# Fitting a helical minibinder to a barstar-domain protein

The site on this barstar (barnase inhibitor) domain-containing protein from Actinomycetes posed a problem of mixed chemistry. Tryptophans, a phenylalanine and aliphatic side chains lay among arginines and a glutamate, so a binder had to cover greasy surface without stranding polar groups. All structures and binding effects here were predictions from modelled interfaces, not measurements.

Target sequence: MARTLLFDASELPPGGWDRLDWLLLRESHVHRCADGPTLDSAVAKLERLDYKVVRLAAGSWRDGSDMHAALANALDFPGYYGRTLDALNDVLWDVAGYAYGSDPTTTGTVLALDGFERFAAGEPGTADAFLDIFASRARTALVMGHPMLCLVESRTEFPPVGATPVLRWP

Starting minibinder, 76 residues: SKKRKEVLDFFKKLKKVKDPEKREELLQEGLEEFEDNKLFVNAAKSYKFFASFYGPEKGDEILEILIEEIEKIENN

Modelled complex:
């Protein structure tokens, strides 16, 4: 079965512009979902578009150490992973290139973070740095044909999540 | 590699061509020249998608990003 392709016109539904990944990528690689049901709906739609979705309970992260451990496990980071923001930037480059954590047979990669608001409130600098690093690596990935999206659950616009667009759903 | 530098030089050249018809002609020449180069094909598809659906200003943004990101790949 052929995977859904981001840029193949034969993958366009009638009407064109309601495909969720195009709507998201037009605006940002990082998006805020106001609640759990909104995140659930986005994940389901992206899974139907053949994205690999890695979903994590970010609300359970006590600090940046928990974030690094969760990401390393979920994205199969190598054992030498240094668990610093510099190391994260390097491994996300590898994920963008399909070395590990991502799957070239899928449309792309989605990282979905439940409860991110709680983590960001406790670790605002680390949360902001993570989102910036992800967005930077996702820019490279998209230009190289690998769409990468990060969806965070956060009820407020003023946590240290930054200028992340609000995901609107019917 | 030398092939990656040729790809980078192509997109720099493409960015300088402001006439939409001439830019499209050049892009088609590149797709023929680099048809077996995955980096080029993926970058070209990204450019065409955003330029076609979101207009020439977004297309120029994508070209700038392409050049920056390909330079990062070449230097790493």

At the start, the binder's helix 3 set F49 against target F7 and W22, F50 against F7, and F53 against L12 and W17. Helix 4 lay along target V143, T140 and W93. Each mutant was built on the current lead and compared with it, beginning with this design.

## I65Y

I65Y was disfavored by the calculation and was dropped. The helix 4 isoleucine had rested against target V143, but the mutant could not be placed reliably, which left no new contacts to explain the result.

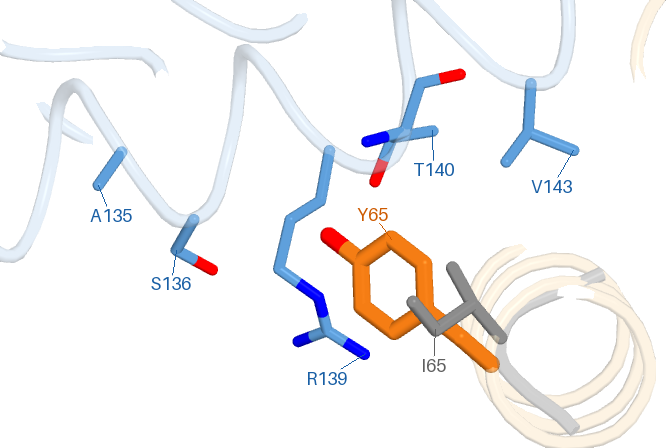
I65Y overlaid on the earlier pose near target R139, T140 and V143, with the old side chain gray, the new one orange and target residues blue. The close-ups each come from a single predicted structure, whose polar contacts are dashed; the text counts only contacts that most of the models share.

## A43D and K45F

With A43D and K45F in helix 3, the design was expected to be a weaker binder, and the lead stood. A43 had made no steady contact, and K45 had only grazed target F7. No trustworthy pose emerged, so the added acid and the added ring could not be judged separately.

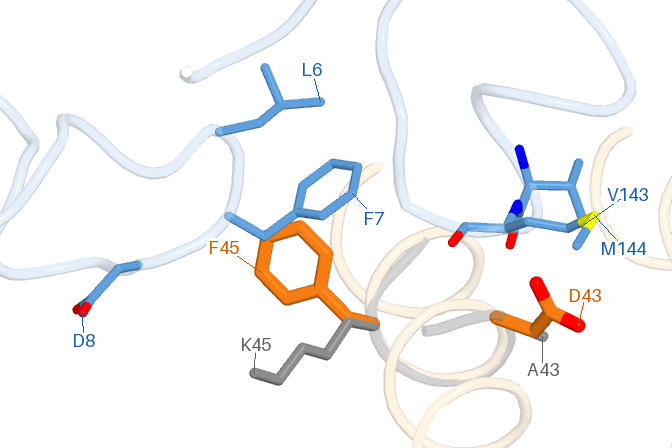
A43D and K45F overlaid on the earlier pose near target F7, D8, V143 and M144.

## S46T and F50Y

S46T with F50Y left predicted binding about level and was not adopted. Both helix 3 positions had leaned on target F7. In an altered pose, T46 brushed F7 and L167, while Y50 lay against L167 and W169. Binder F49 lost target W22, and E69 exchanged T140 for R139 and V143. Gains and losses apparently cancelled.

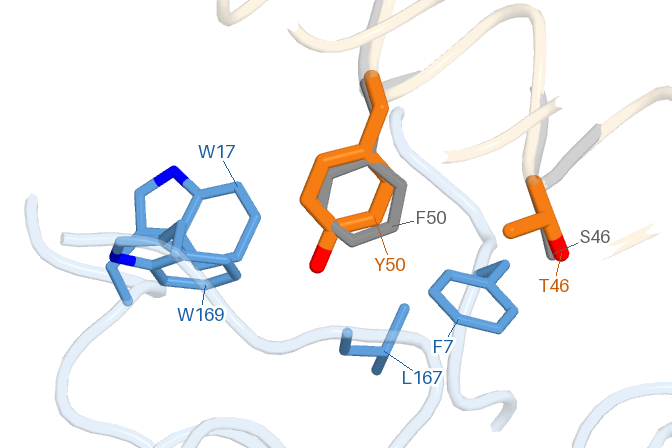
S46T and F50Y near target F7, L167 and W169, with the old binder overlaid on the new pose.

## L66K and E68I

The calculation disfavored L66K with E68I, and both were discarded. In helix 4, L66 had covered target V143, whereas E68 had no regular partner. A charge facing valine was plausibly costly, but without a dependable pose or separate mutants that remained a guess.

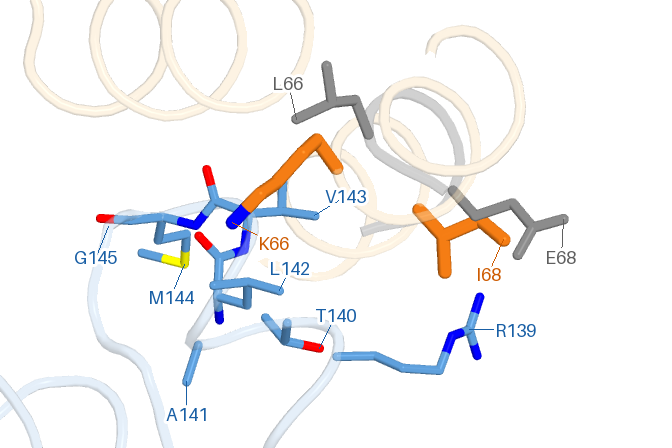
L66K and E68I overlaid on the earlier pose near target T140, V143 and M144.

## Y54N

Y54N was expected to be a much stronger binder and became the current lead. This helix 3 position did little directly: tyrosine had skimmed target W17, and asparagine skimmed P170. The binder, however, settled differently. Its F49 and F53 gained target R26, and F50 left F7 and gained W169, while L39 lost M144 and I65 lost V143. I inferred that removing a bulky ring let the neighboring aromatics seat better.

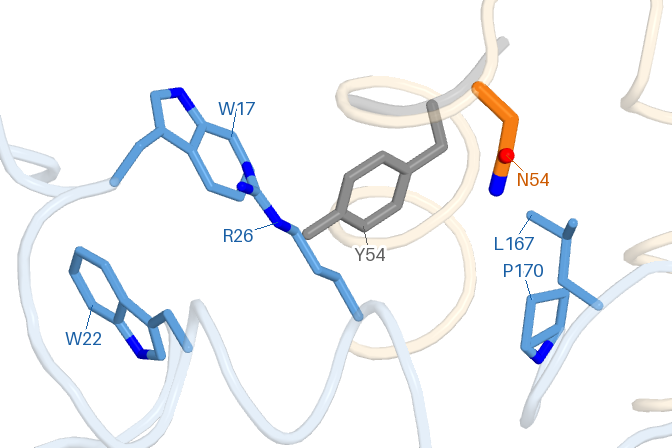
Y54N with target W17, W22, R26, L167 and P170.

## F49Y and I65K

Combining F49Y and I65K was strongly disfavored by the calculation, so the lead was unchanged. F49 had nestled among target F7, W17, W22, L25 and R26. Tyrosine hydrogen-bonded to the W22 backbone but kept only W22 as a packing partner. K65 retained target W169 and traded T164 and V166 for L167. The new hydrogen bond probably could not repay the lost nonpolar burial, although the lysine may also have hurt.

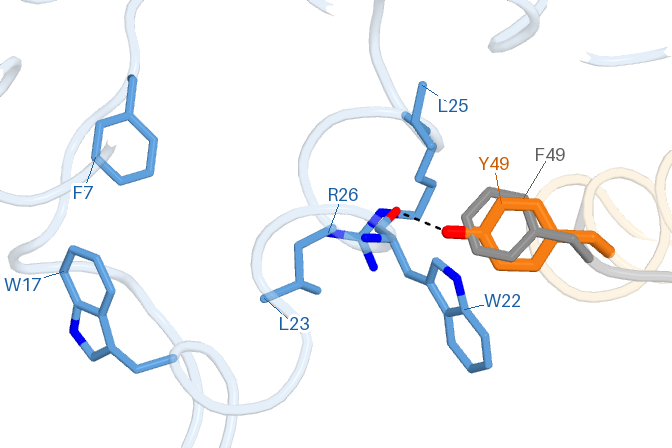
F49Y among target F7, W17, W22, L25 and R26.

## F53Y and N76H

The calculation favored F53Y with N76H, and this mutant took over as the current lead. F53 had lain against target R26; tyrosine kept that contact, added W17 and hydrogen-bonded to E27. At the binder's C-terminus, histidine preserved asparagine's contact with target W93 and added a hydrogen bond. Both edits gained a polar partner without giving up packing, so either could have helped.

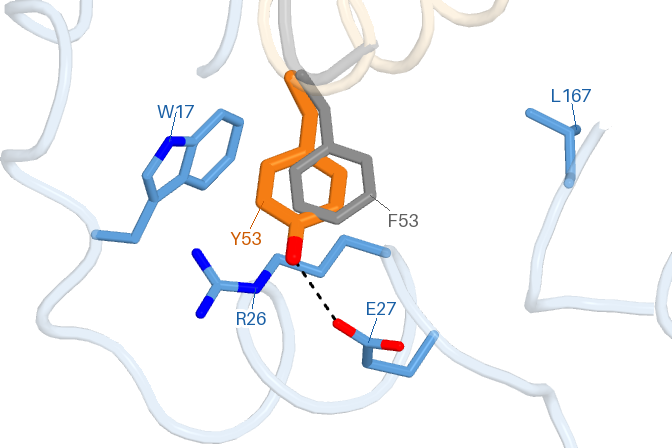
F53Y beside target W17, R26, E27 and L167.

## F50L

On its own, F50L gave what was expected to be a weaker binder, and phenylalanine stayed. The ring had spanned target R26, L142 and W169, whereas leucine merely grazed L167. Binder K45 picked up target D8, evidently too little to compensate. Since tyrosine had been tolerated earlier alongside S46T, position 50 seemed to need an aromatic ring's reach.

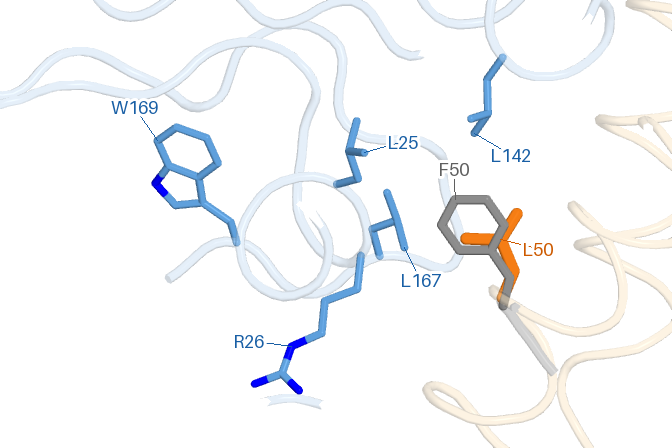
F50L near target R26, L142, L167 and W169.

## S46T and I65Y

Together, S46T and I65Y were favored by the calculation, and both entered the current lead. Threonine's extra methyl group suited target L142, turning serine's glancing touch into real packing. I65 had by then been resting on target R139; tyrosine kept it, hydrogen-bonded to its backbone and also covered V143. Binder F50 gained target V166 and Y53 gained L167, though I73 lost V143.

I65Y alone had been disfavored in the starting design, and S46T had been part of a neutral pair. The repositioned binder may have given them better surroundings, but their contributions were not separated.

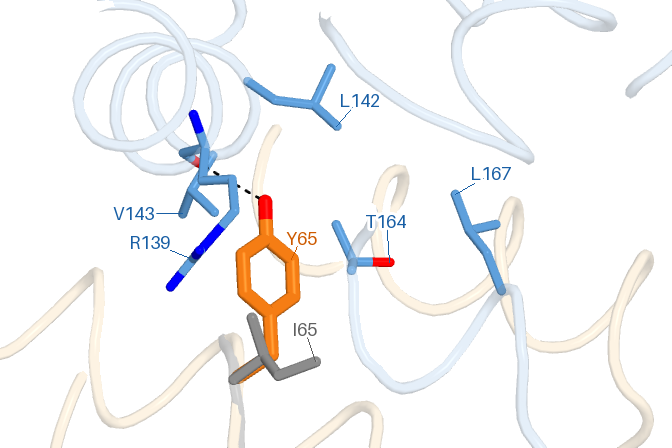
I65Y beside target R139, L142 and V143.

## K45E and I73K

Pairing K45E with I73K produced an expected weaker binder, which was set aside. E45 still touched target F7, as lysine had. In helix 4, K73 kept target W93 and M144 but lost isoleucine's contact with T140. Binder F50 and Y53 both lost target L167, and K72 came near the like-charged target R137. Poorer packing and repulsion may have outweighed the new contacts of binder L39 and N54.

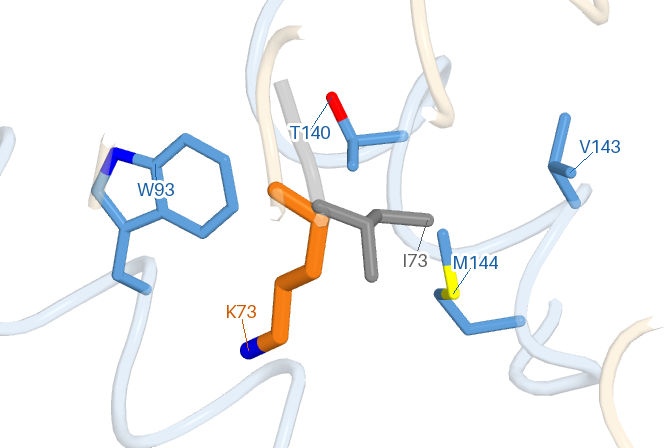
I73K near target W93, T140, V143 and M144.

## N42A and K45R

N42A with K45R was neither favored nor disfavored by the calculation, and the lead was retained. In helix 3, alanine still touched target M144 but gave up asparagine's hydrogen bond to that backbone and its contact with G145. R45 only brushed target F7 and D8, and the rings at 50 and 53 left L167. Compensation may have come from binder L39 settling on target V143 and M144, and from a backbone hydrogen bond between binder A43 and V143.

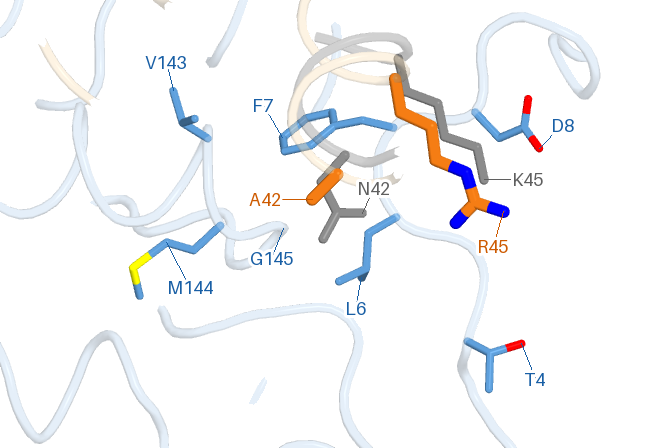
N42A and K45R near target F7, D8, M144 and G145.

## F49W and I70S

A far weaker binder was expected from F49W with I70S, and neither was kept. Tryptophan held target F7, W17 and W22 and reached W169, but lost L25 and R26. Binder T46 lost target L142, F50 lost V166, and Y53 lost its hydrogen bond to E27. Position 70 only grazed target V143 before and after, so I suspected, without proof, that the larger ring had unseated helix 3.

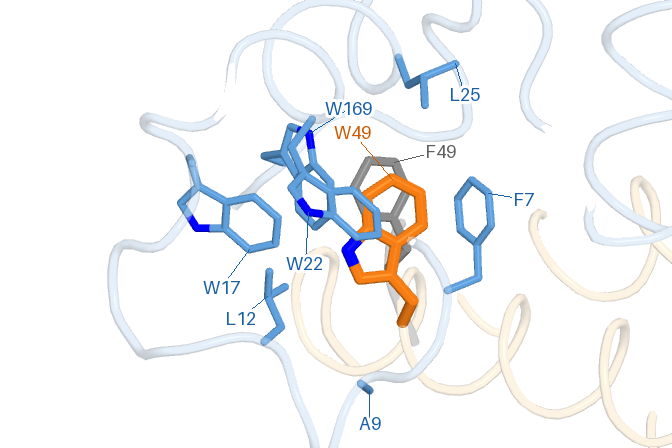
F49W among target F7, W17, W22, L25 and W169.

## I62A and H76E

I62A and H76E were jointly disfavored by the calculation and went no further. Shortening I62 in helix 4 removed its contact with target V166, while E76 still lay against target W93 as histidine had. Binder I73 regained target V143, but F50 lost V166 and L167, and Y53 lost L167. Thinner cover over this nonpolar patch was the likeliest cause.

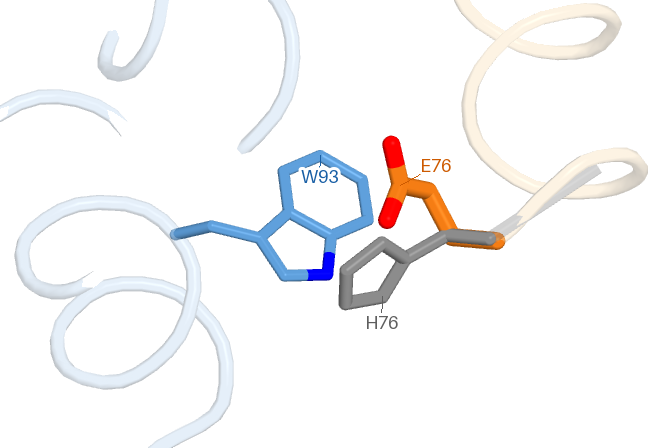
H76E beside target W93.

## L39M and F49L

The mutant carrying L39M and F49L was expected to bind much more weakly, leaving the lead in place. Position 39 in helix 3 only brushed target V143 with either side chain. L49 reached just W17 of the target pocket that phenylalanine had filled. Binder Y53 also lost its bond to target E27, and both it and F50 left L167. An underfilled pocket seemed the main problem.

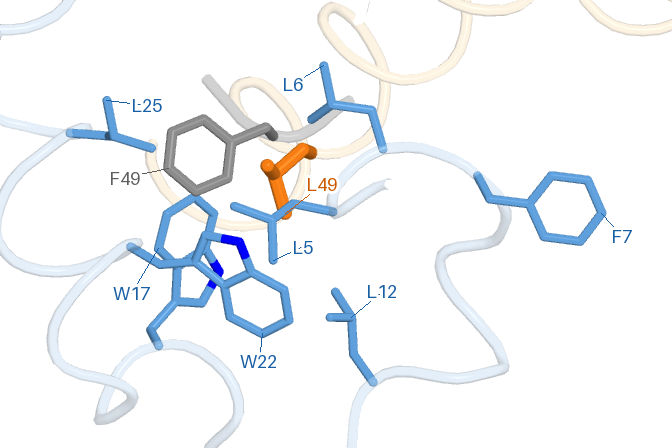
F49L near target F7, W17, W22 and L25.

## A43E and I73V

The calculation heavily disfavored A43E with I73V, and the pair was rejected. A43 had lightly touched target V143, and I73 had bridged W93, T140 and M144. The mutant had no reliable pose to inspect. As with A43D, an acid near the nonpolar V143 was suspect, but so was the shorter side chain at 73.

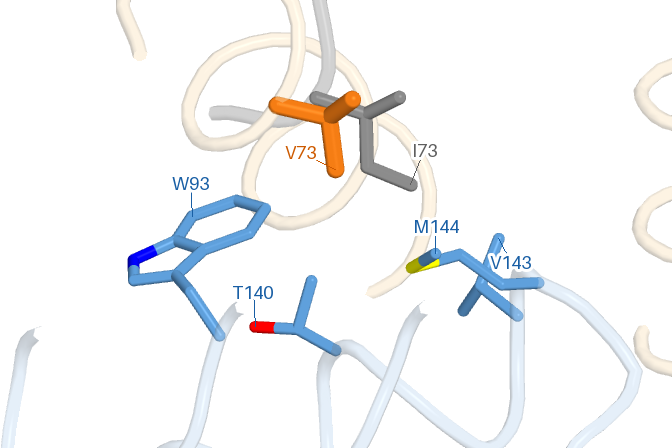
I73V overlaid on the earlier pose near target W93, T140, V143 and M144.

## What the predictions favored at this site

The best design carried S46T, F53Y, Y54N, I65Y and N76H. It had a confidently modelled interface and was expected to be a far stronger binder than the start.

Final sequence: SKKRKEVLDFFKKLKKVKDPEKREELLQEGLEEFEDNKLFVNAAKTYKFFASYNGPEKGDEILEYLIEEIEKIENH

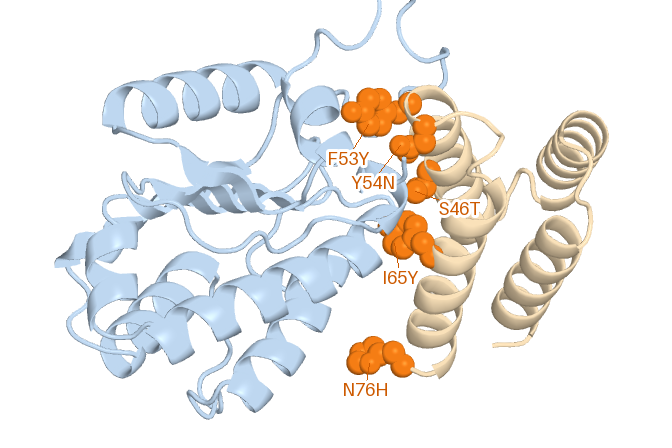
The final complex, with the target pale blue, the binder pale orange and the side chains that differed from the start as orange spheres.

On binder helix 3, the predictions favored phenylalanine at 49, in the pocket of target F7, W17, W22, L25 and R26. Every mutant replacing it fared far worse, though each carried a second edit. Position 50 suited an aromatic ring over target L142, V166 and L167, with T46 beside L142. Asparagine in place of tyrosine at 54 gave the clearest single gain.

On helix 4, the preferred design kept nonpolar I62, L66 and I73 over target V166, V143 and the W93–M144 surface, while E69 formed a salt bridge with target R139 and a hydrogen bond to T140. Binder H76 lay against target W93. Hydroxyls appeared useful where they added a hydrogen bond and preserved packing, as binder Y53 did with target E27 and, in the later pose, Y65 did with the R139 backbone.

The calculations argued against resizing F49, adding a hydroxyl to it or shrinking F50. More tentatively, because those edits came in pairs, they disfavored acids at binder position 43, lysine at 65, 66 or 73, and shorter side chains at 62 or 73.